# Changing a nanobody against FabZ, step by step

The target is 3-hydroxyacyl-[acyl-carrier-protein] dehydratase FabZ, from Streptomycetaceae.

Target sequence: MNPEFRITSVIPHRHPALLVDRLGEVEPGKHLTAYKAVSVAEPAYRGLAQGAAQEYAYPASMMLESWAQAALLLACWERPNPDVRTGQVTLGAGVRDARVLGSVYPGSVLVHEVTLVRDLGDTVVTRGSSSVDGRRVLEVEQLTFALRPAAELESLAEAAVLASP

Starting nanobody, numbered sequentially rather than by an antibody scheme: QVQLQESGGGLVQPGGSLRLSCAASGTRISRSAVGWYRQAPGKERELVASISFLGFKEYAESVEGRFTISRDNVKNTLYLQMNSLKPEDTAMYYCRDYNRGSWGQGTQVTVSS

The two are predicted to dock like this:
């Protein structure tokens, strides 16, 4: 295992759902920088018509999802959740005031900056931004995660939803 | 394997409404970024609306205020409510799962002038 690649030791996302490529600086409980290289080979671009530059803009929903994984990395840094069947399970939460400020195209590297706002144990609040070449393309005022023990969620429906590929 | 099946298209007068559905199998909509695209004859396919697994919604400027994307995680179905339809909304509408890169076959929406 590459000791520099800790992402899959902290969060459960795997290909093709894993959207963070490497970590920058990590200040546990405070701040995290992460990177996502945007490639034309990604499933998000499958089946697009030739010649339409706008169709190659990285979808805003995928950009937010990539940022949310960086946020989850910070939230779970000191309580890793690499397997949805054990430990803490991340439940869906809310996003508030997410704004897309620009388009991102293949060949770009998204730089995610995440700040931890509050850690209430079972609820973690984050905020931050994403940039390409120093220009902000995404701002997230608040993204909240709910964290619950896997044993508490032994309802088959809840576990099956979170474990889906 | 992911399968996406759209329904709910049809012929409608200007000012009318339609609700498109996209039934998914082989994937969980609750764990994916999903969206609606459209393609008019002679035009490029364009994003209409998308929703992240966390509920963040995005709309094309041309449809904002008129269209609403939503999903039902129990039925594993994505919806597009289209109100105040205009002739320029005439297109084939496609459902997409971004994480898998899957497309549906499309449903035709025609708004007669």
């Amino acid at each position: 295992m590459n000791p520099e690649f800790r992402i899959t030791s902290v969060i459960p996302h795997r290909h093709p759902a894993l959207l963070v490529d490497r970590l920058g600086e990590v200040e546990p409980g405070k701040h995290l920088t992460a990177y996502k290289a945007v490639s034309v080979a990604e499933p998000a671009y499958r089946g697009l018509a030739q010649g339409a530059a706008q169709e190659y803009a990285y979808p805003a929903s995928m950009m937010l999802e990539s940022w949310a994984q960086a946020a989850l990395l910070l939230a779970c840094w000191e309580r890793p959740n690499p397997d949805v069947r054990t430990g803490q399970v991340t439940l869906g939460a809310g996003v508030r005031d997410a704004r897309v400020l620009g388009s991102v195209y293949p060949g770009s590297v998204l730089v995610h900056e995440v700040t931890l706002v509050r850690d209430l144990g079972d609820t973690v609040v984050t905020r931050g931004s994403s940039s390409v070449d120093g220009r902000r393309v995404l701002e997230v005022e608040q993204l909240t995660f709910a964290l619950r023990p896997a044993a508490e969620l032994e309802s088959l429906a809840e576990a099956a939803v979170l474990a889906s590929p | 394997q992911v399968q996406l099946q759209e329904s709910g298209g049809g012929l409608v007068q200007p000012g009318g409404s339609l609700r498109l559905s996209c039934a998914a199998s082989g994937t969980r909509i609750s764990r994916s970024a999903v969206g609606w695209y459209r393609q008019a004859p002679g035009k490029e396919r364009e994003l209409v609306a998308s929703i992240s697994f966390l509920g963040f919604k995005e709309y094309a400027e041309s449809v904002e205020g008129r269209f609403t994307i939503s999903r039902d995680n129990v039925k594993n179905t994505l919806y597009l409510q289209m109100n105040s339809l205009k002739p320029e909304d005439t297109a084939m509408y496609y459902c997409r799962d971004y994480n898998r890169g899957s497309w549906g076959q499309g449903t035709q929406v025609t708004v007669s002038s």

Every structure and outcome here is a computed prediction, with nothing measured in an assay.

Step 1. What does changing the binder's G to E at position 101 do to target engagement? Prediction: probably weaker engagement. In CDR3, G101 only grazes the target's P43 and R46. The glutamate variant has no reliable modelled pose, so its contacts cannot explain the loss. The starting sequence remains the working design, the best so far.

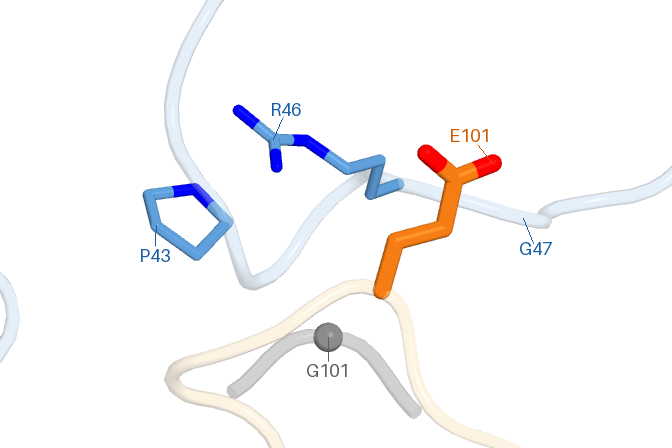
G to E at position 101 near target P43, R46 and G47, with the old side chain gray, the new one orange and target residues blue. In every panel, a dashed line is a polar contact in that particular model; some don't hold up in repeat predictions, and the text doesn't count them.

Step 2. For binding, is G to A at position 101 an upgrade or a downgrade? Prediction: a downgrade. Again the variant cannot be placed with confidence. Alanine adds only a methyl group, which suggests that this spot beside the target's P43 and R46 needs glycine's small size or backbone freedom. G101 stays.

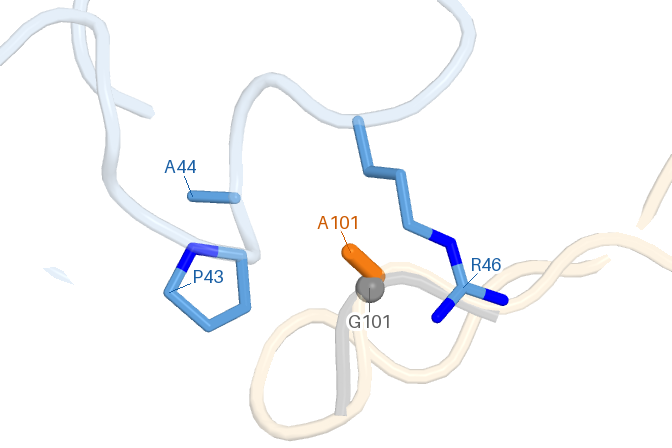
G to A at position 101, laid onto the earlier design's pose, with target P43, A44 and R46.

Step 3. F to S at position 53 would impair recognition of the target: true? Prediction: not true; recognition would improve. The CDR2 phenylalanine rests against the target's E65, whereas serine hydrogen-bonds to it through both backbone and side chain. A small hydroxyl plausibly suits a carboxylate better than a greasy ring does. Although the binder's N99 loses its own bond to E65, S53 joins the working design.

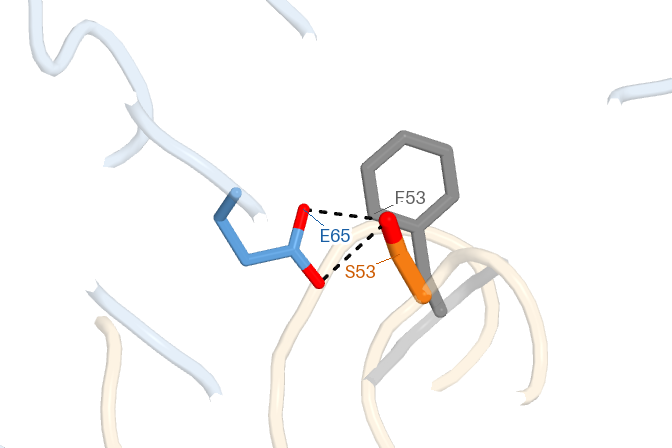
F to S at position 53, with target E65.

Step 4. Up, down or flat: binding after L to V at position 54? Prediction: far up. This CDR2 leucine lies against V95 and L143 in the target's strands. Valine keeps those contacts, adds target A93 and forms a backbone-to-backbone hydrogen bond with V95. Being shorter and well suited to strands, it may let the main chains pair. The binder's R31 loses touch with target L162. V54 is carried forward.

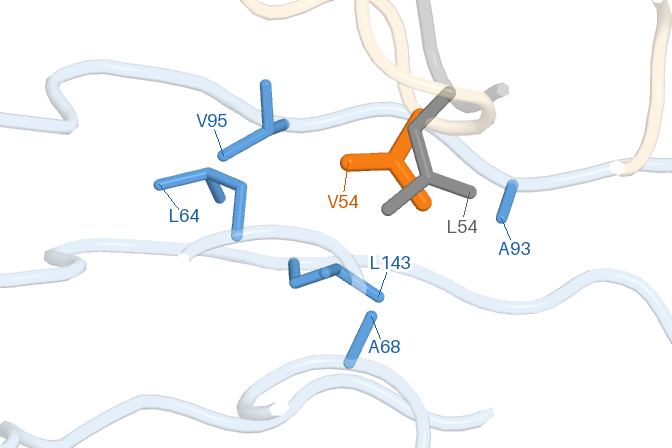
L to V at position 54, with target L64, A68, A93, V95 and L143.

Step 5. How does G to I at position 55 affect engagement? Prediction: probably much weaker engagement. In CDR2, a faint contact with the target's V95 gives way to an equally faint one with A93. The binder's V54 gains target L64, but its R96 loses a hydrogen bond to the backbone of target P43. A branched residue may strain a turn that glycine makes easily. The change is dropped.

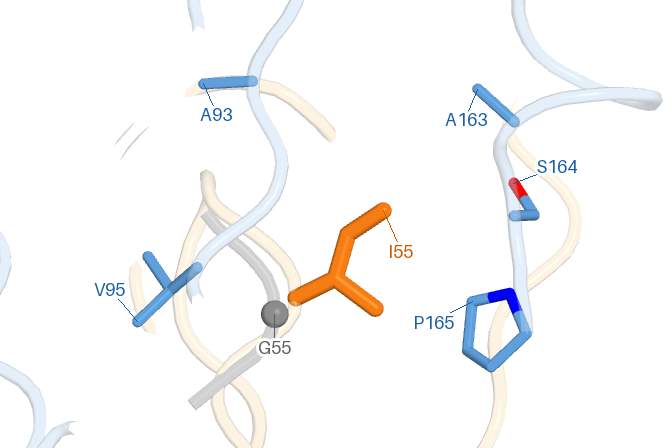
G to I at position 55, with target A93, V95, A163, S164 and P165.

Step 6. Is S to V at position 50, together with R to Q at position 100, an upgrade or a downgrade? Prediction: a large downgrade. In CDR2, valine still touches the target's S61 but cannot make serine's hydrogen bond. In CDR3, glutamine preserves arginine's contact with target P16 and backbone bond to target R46. Elsewhere, some contacts form and others break. The missing hydroxyl is a reasonable suspect, but neither change is tested alone, and neither is kept.

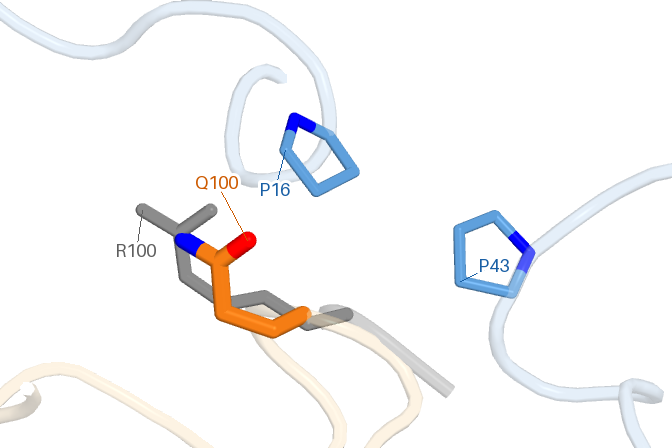
R to Q at position 100, with target P16 and P43.

Step 7. S to H at position 53 would impair recognition: true? Prediction: true, recognition would be impaired. Like serine, histidine hydrogen-bonds to the target's E65 through backbone and side chain, and it also leans against that residue. These contacts do not explain the decline. Since phenylalanine also trails serine, the site may simply favor something small. S53 stays.

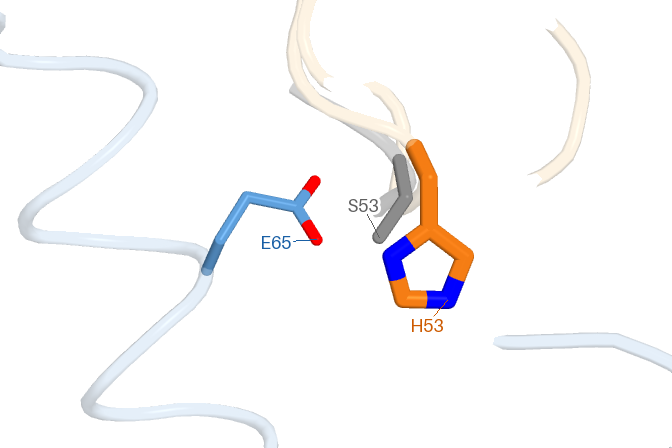
S to H at position 53, with target E65.

Step 8. Does binding go up, down or stay flat after A to Y at position 33? Prediction: far down. This CDR1 alanine sits against the target's S61 and E65. Tyrosine also reaches target M62, but the whole pose shifts. New contacts appear elsewhere, while the binder's S50 and S52 lose their hold on target S61. The ring is probably too large for the original fit, and A33 remains.

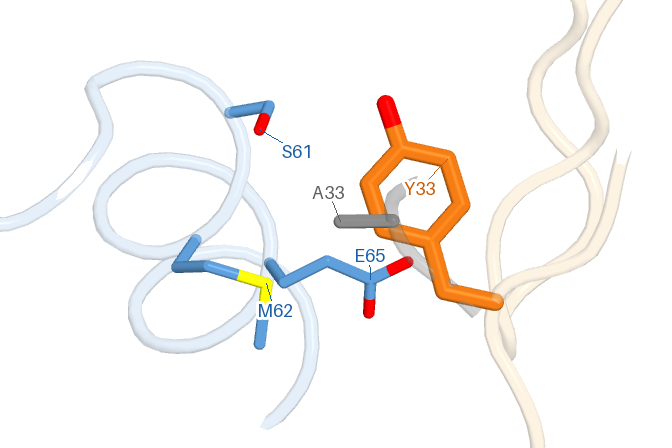
A to Y at position 33, with target S61, M62 and E65.

Step 9. What follows for engagement from G to I at position 101? Prediction: probably much weaker engagement. Isoleucine presses on the target's P43 and R46, which glycine only brushes. However, the binder's N99 loses target M62, and its R100 loses target P16. Bulk here seems to disturb the rest of CDR3, consistent with glycine also beating alanine and glutamate. The working design keeps G101.

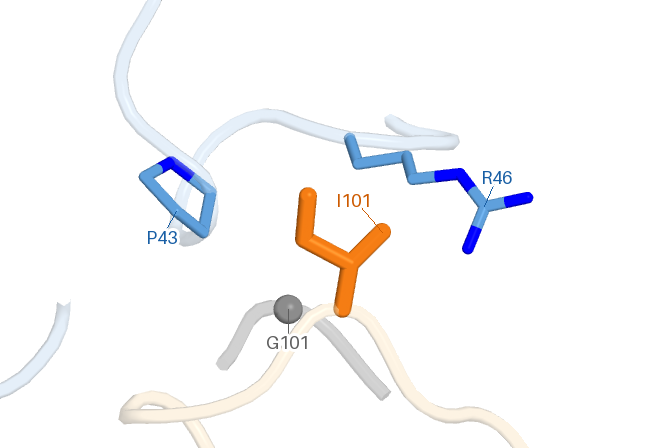
G to I at position 101, with target P43 and R46.

Step 10. Is Y to L at position 98, together with N to T at position 99, an upgrade or a downgrade? Prediction: an upgrade. In CDR3, leucine keeps tyrosine's contacts with the target's P59 and M62, while threonine keeps asparagine's with M62 and adds target A17. The binder's Y37 also gains target L48, and its E58 gains a bond to the backbone of target A60. Less polar side chains may suit this hydrophobic patch, though neither change can be credited alone. Both are carried forward.

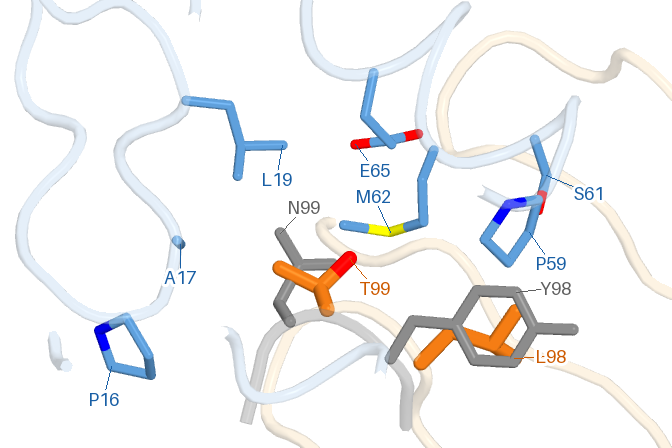
Y to L at position 98 and N to T at position 99, with target residues including A17, P59 and M62.

Step 11. R to E at position 31 would impair recognition: true? Prediction: not true; recognition stays about steady. The CDR1 arginine lies against the target's L162, while glutamate merely skims target E65. Reversing the charge and giving up that contact matter little, suggesting a peripheral position. With no clear gain, R31 stays.

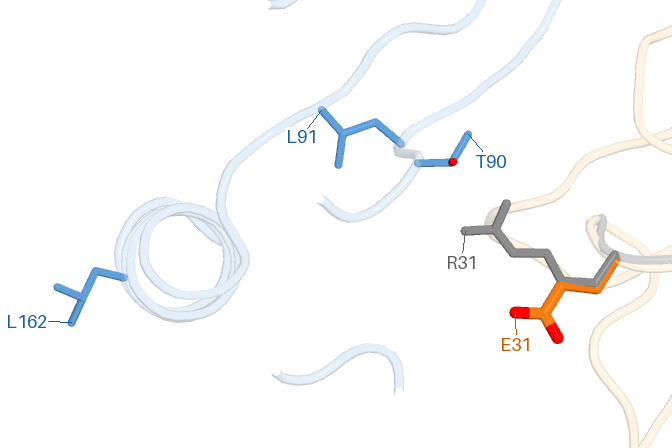
R to E at position 31, with target T90, L91 and L162.

Step 12. Up, down or flat: binding after R to S at position 28? Prediction: essentially flat. This CDR1 arginine hardly reaches the target's V161, and serine settles more closely against it. A small polar group on a nonpolar side chain probably adds little. The working design retains R28.

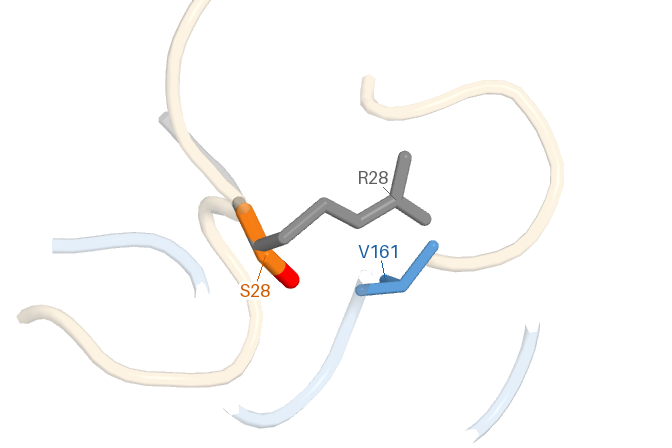
R to S at position 28, with target V161.

Step 13. What does S to I at position 52 do to engagement? Prediction: probably weaker engagement. The CDR2 serine touches the target's S61, and isoleucine extends to L64 and E65 as well. Yet the binder's S50 loses its hydrogen bond to target S61, its A33 parts from that same residue, and its Y37 leaves target L48. The extra bulk may wedge neighbors away from their partners. S52 stays.

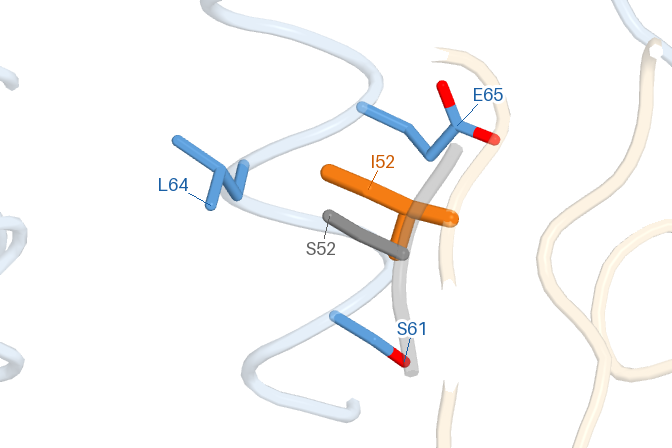
S to I at position 52, with target S61, L64 and E65.

Step 14. For binding, is L to K at position 98 an upgrade or a downgrade? Prediction: a large downgrade. Lysine keeps leucine's contact with the target's P59, but gives up M62 and hydrogen-bonds to S61. Meanwhile, the binder's S50 and S52 lose target S61, and its E58 loses the bond to target A60. A charge seems ill suited to this nonpolar patch and may compete for S61. The change is dropped.

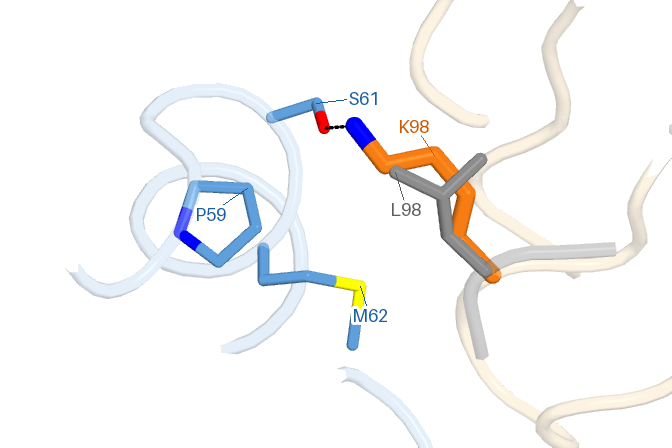
L to K at position 98, with target P59, S61 and M62.

Step 15. E to Q at position 58 would impair recognition: true? Prediction: not true; recognition is about the same. Either residue at this CDR2 position rests on the target's A60 and hydrogen-bonds to its backbone, so the charge appears dispensable. The binder's Y37 loses target L48 at no evident cost. E58 remains in the working design.

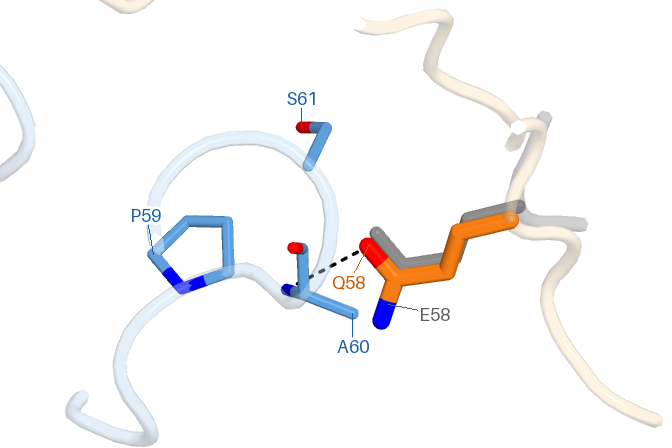
E to Q at position 58, with target P59, A60 and S61.

Step 16. Up, down or flat: binding after F to L at position 56 and E to M at position 58? Prediction: far down. In CDR2, phenylalanine spans the target's A60, L64, A98 and V100; leucine gains V95 but loses A60 and V100. Methionine touches target A60 and S61 without glutamate's hydrogen bond, and the binder's S50 and S52 let go of S61. Both the missing ring and the lost polar bonds could matter, and their shares cannot be separated. Neither change is kept.

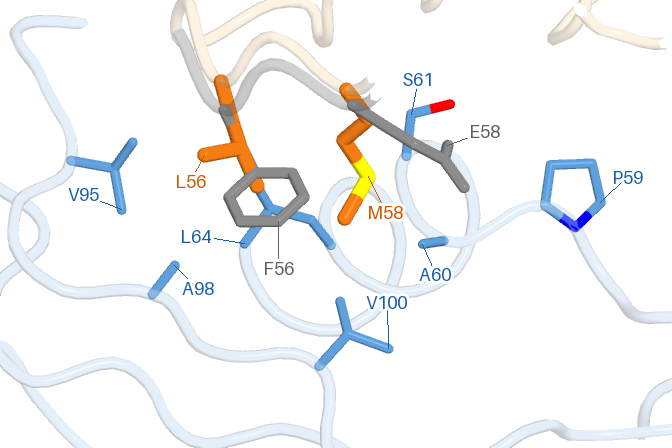
F to L at position 56 and E to M at position 58, with target residues including A60, S61, L64, V95, A98 and V100.

Step 17. How does S to T at position 50 affect engagement? Prediction: probably no real change. Threonine preserves serine's hydrogen bond to the target's S61. It has nearly the shape of valine, which supports the suspicion about the missing hydroxyl in step 6 without proving it. S50 stays.

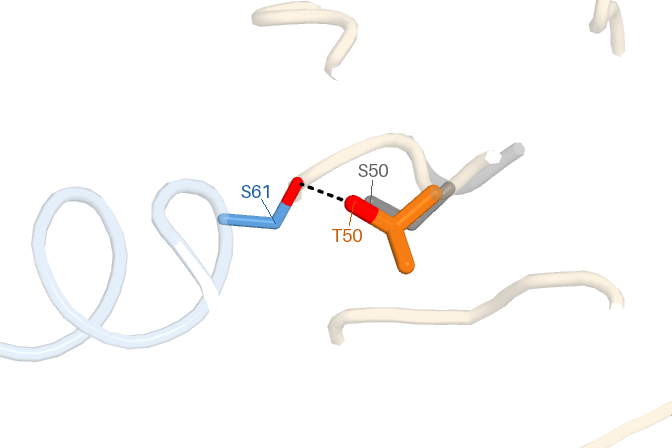
S to T at position 50, with target S61.

The best design overall combines F to S at position 53, L to V at position 54, Y to L at position 98 and N to T at position 99. It is predicted to be far better than the start, with a confidently modelled interface.

Final sequence: QVQLQESGGGLVQPGGSLRLSCAASGTRISRSAVGWYRQAPGKERELVASISSVGFKEYAESVEGRFTISRDNVKNTLYLQMNSLKPEDTAMYYCRDLTRGSWGQGTQVTVSS

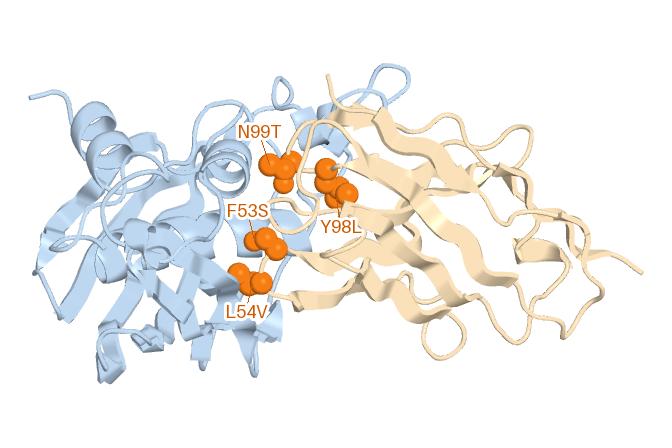
The whole final complex, with the target pale blue, the binder pale orange and side chains that differ from the start as orange spheres.

So what does FabZ want from a binder? In CDR2, the predictions favor a small hydrogen-bonding residue at 53 for target E65, and a compact hydrophobic one at 54, where valine fits against target A93, V95 and L143 and pairs with the V95 backbone. They also appear to favor a hydroxyl at 50 for target S61, and glutamate or glutamine at 58 for the backbone of target A60. The binder's F56 covers a broad nonpolar surface, though its value is never isolated.

In CDR3, the predictions favor L98 and T99 as a pair around target M62. The binder's R96, R100 and framework W103 hydrogen-bond to the target stretch from P43 to R46, but their individual contributions are untested. Binder positions 28 and 31 seem more forgiving.

The predictions argue against replacing the binder's glycines at 55 and 101, adding bulk at 33, 52 or 53, or putting lysine at 98. Every variant seen to lose the hydrogen bond from position 50 to target S61 fares worse, even when it makes new contacts elsewhere.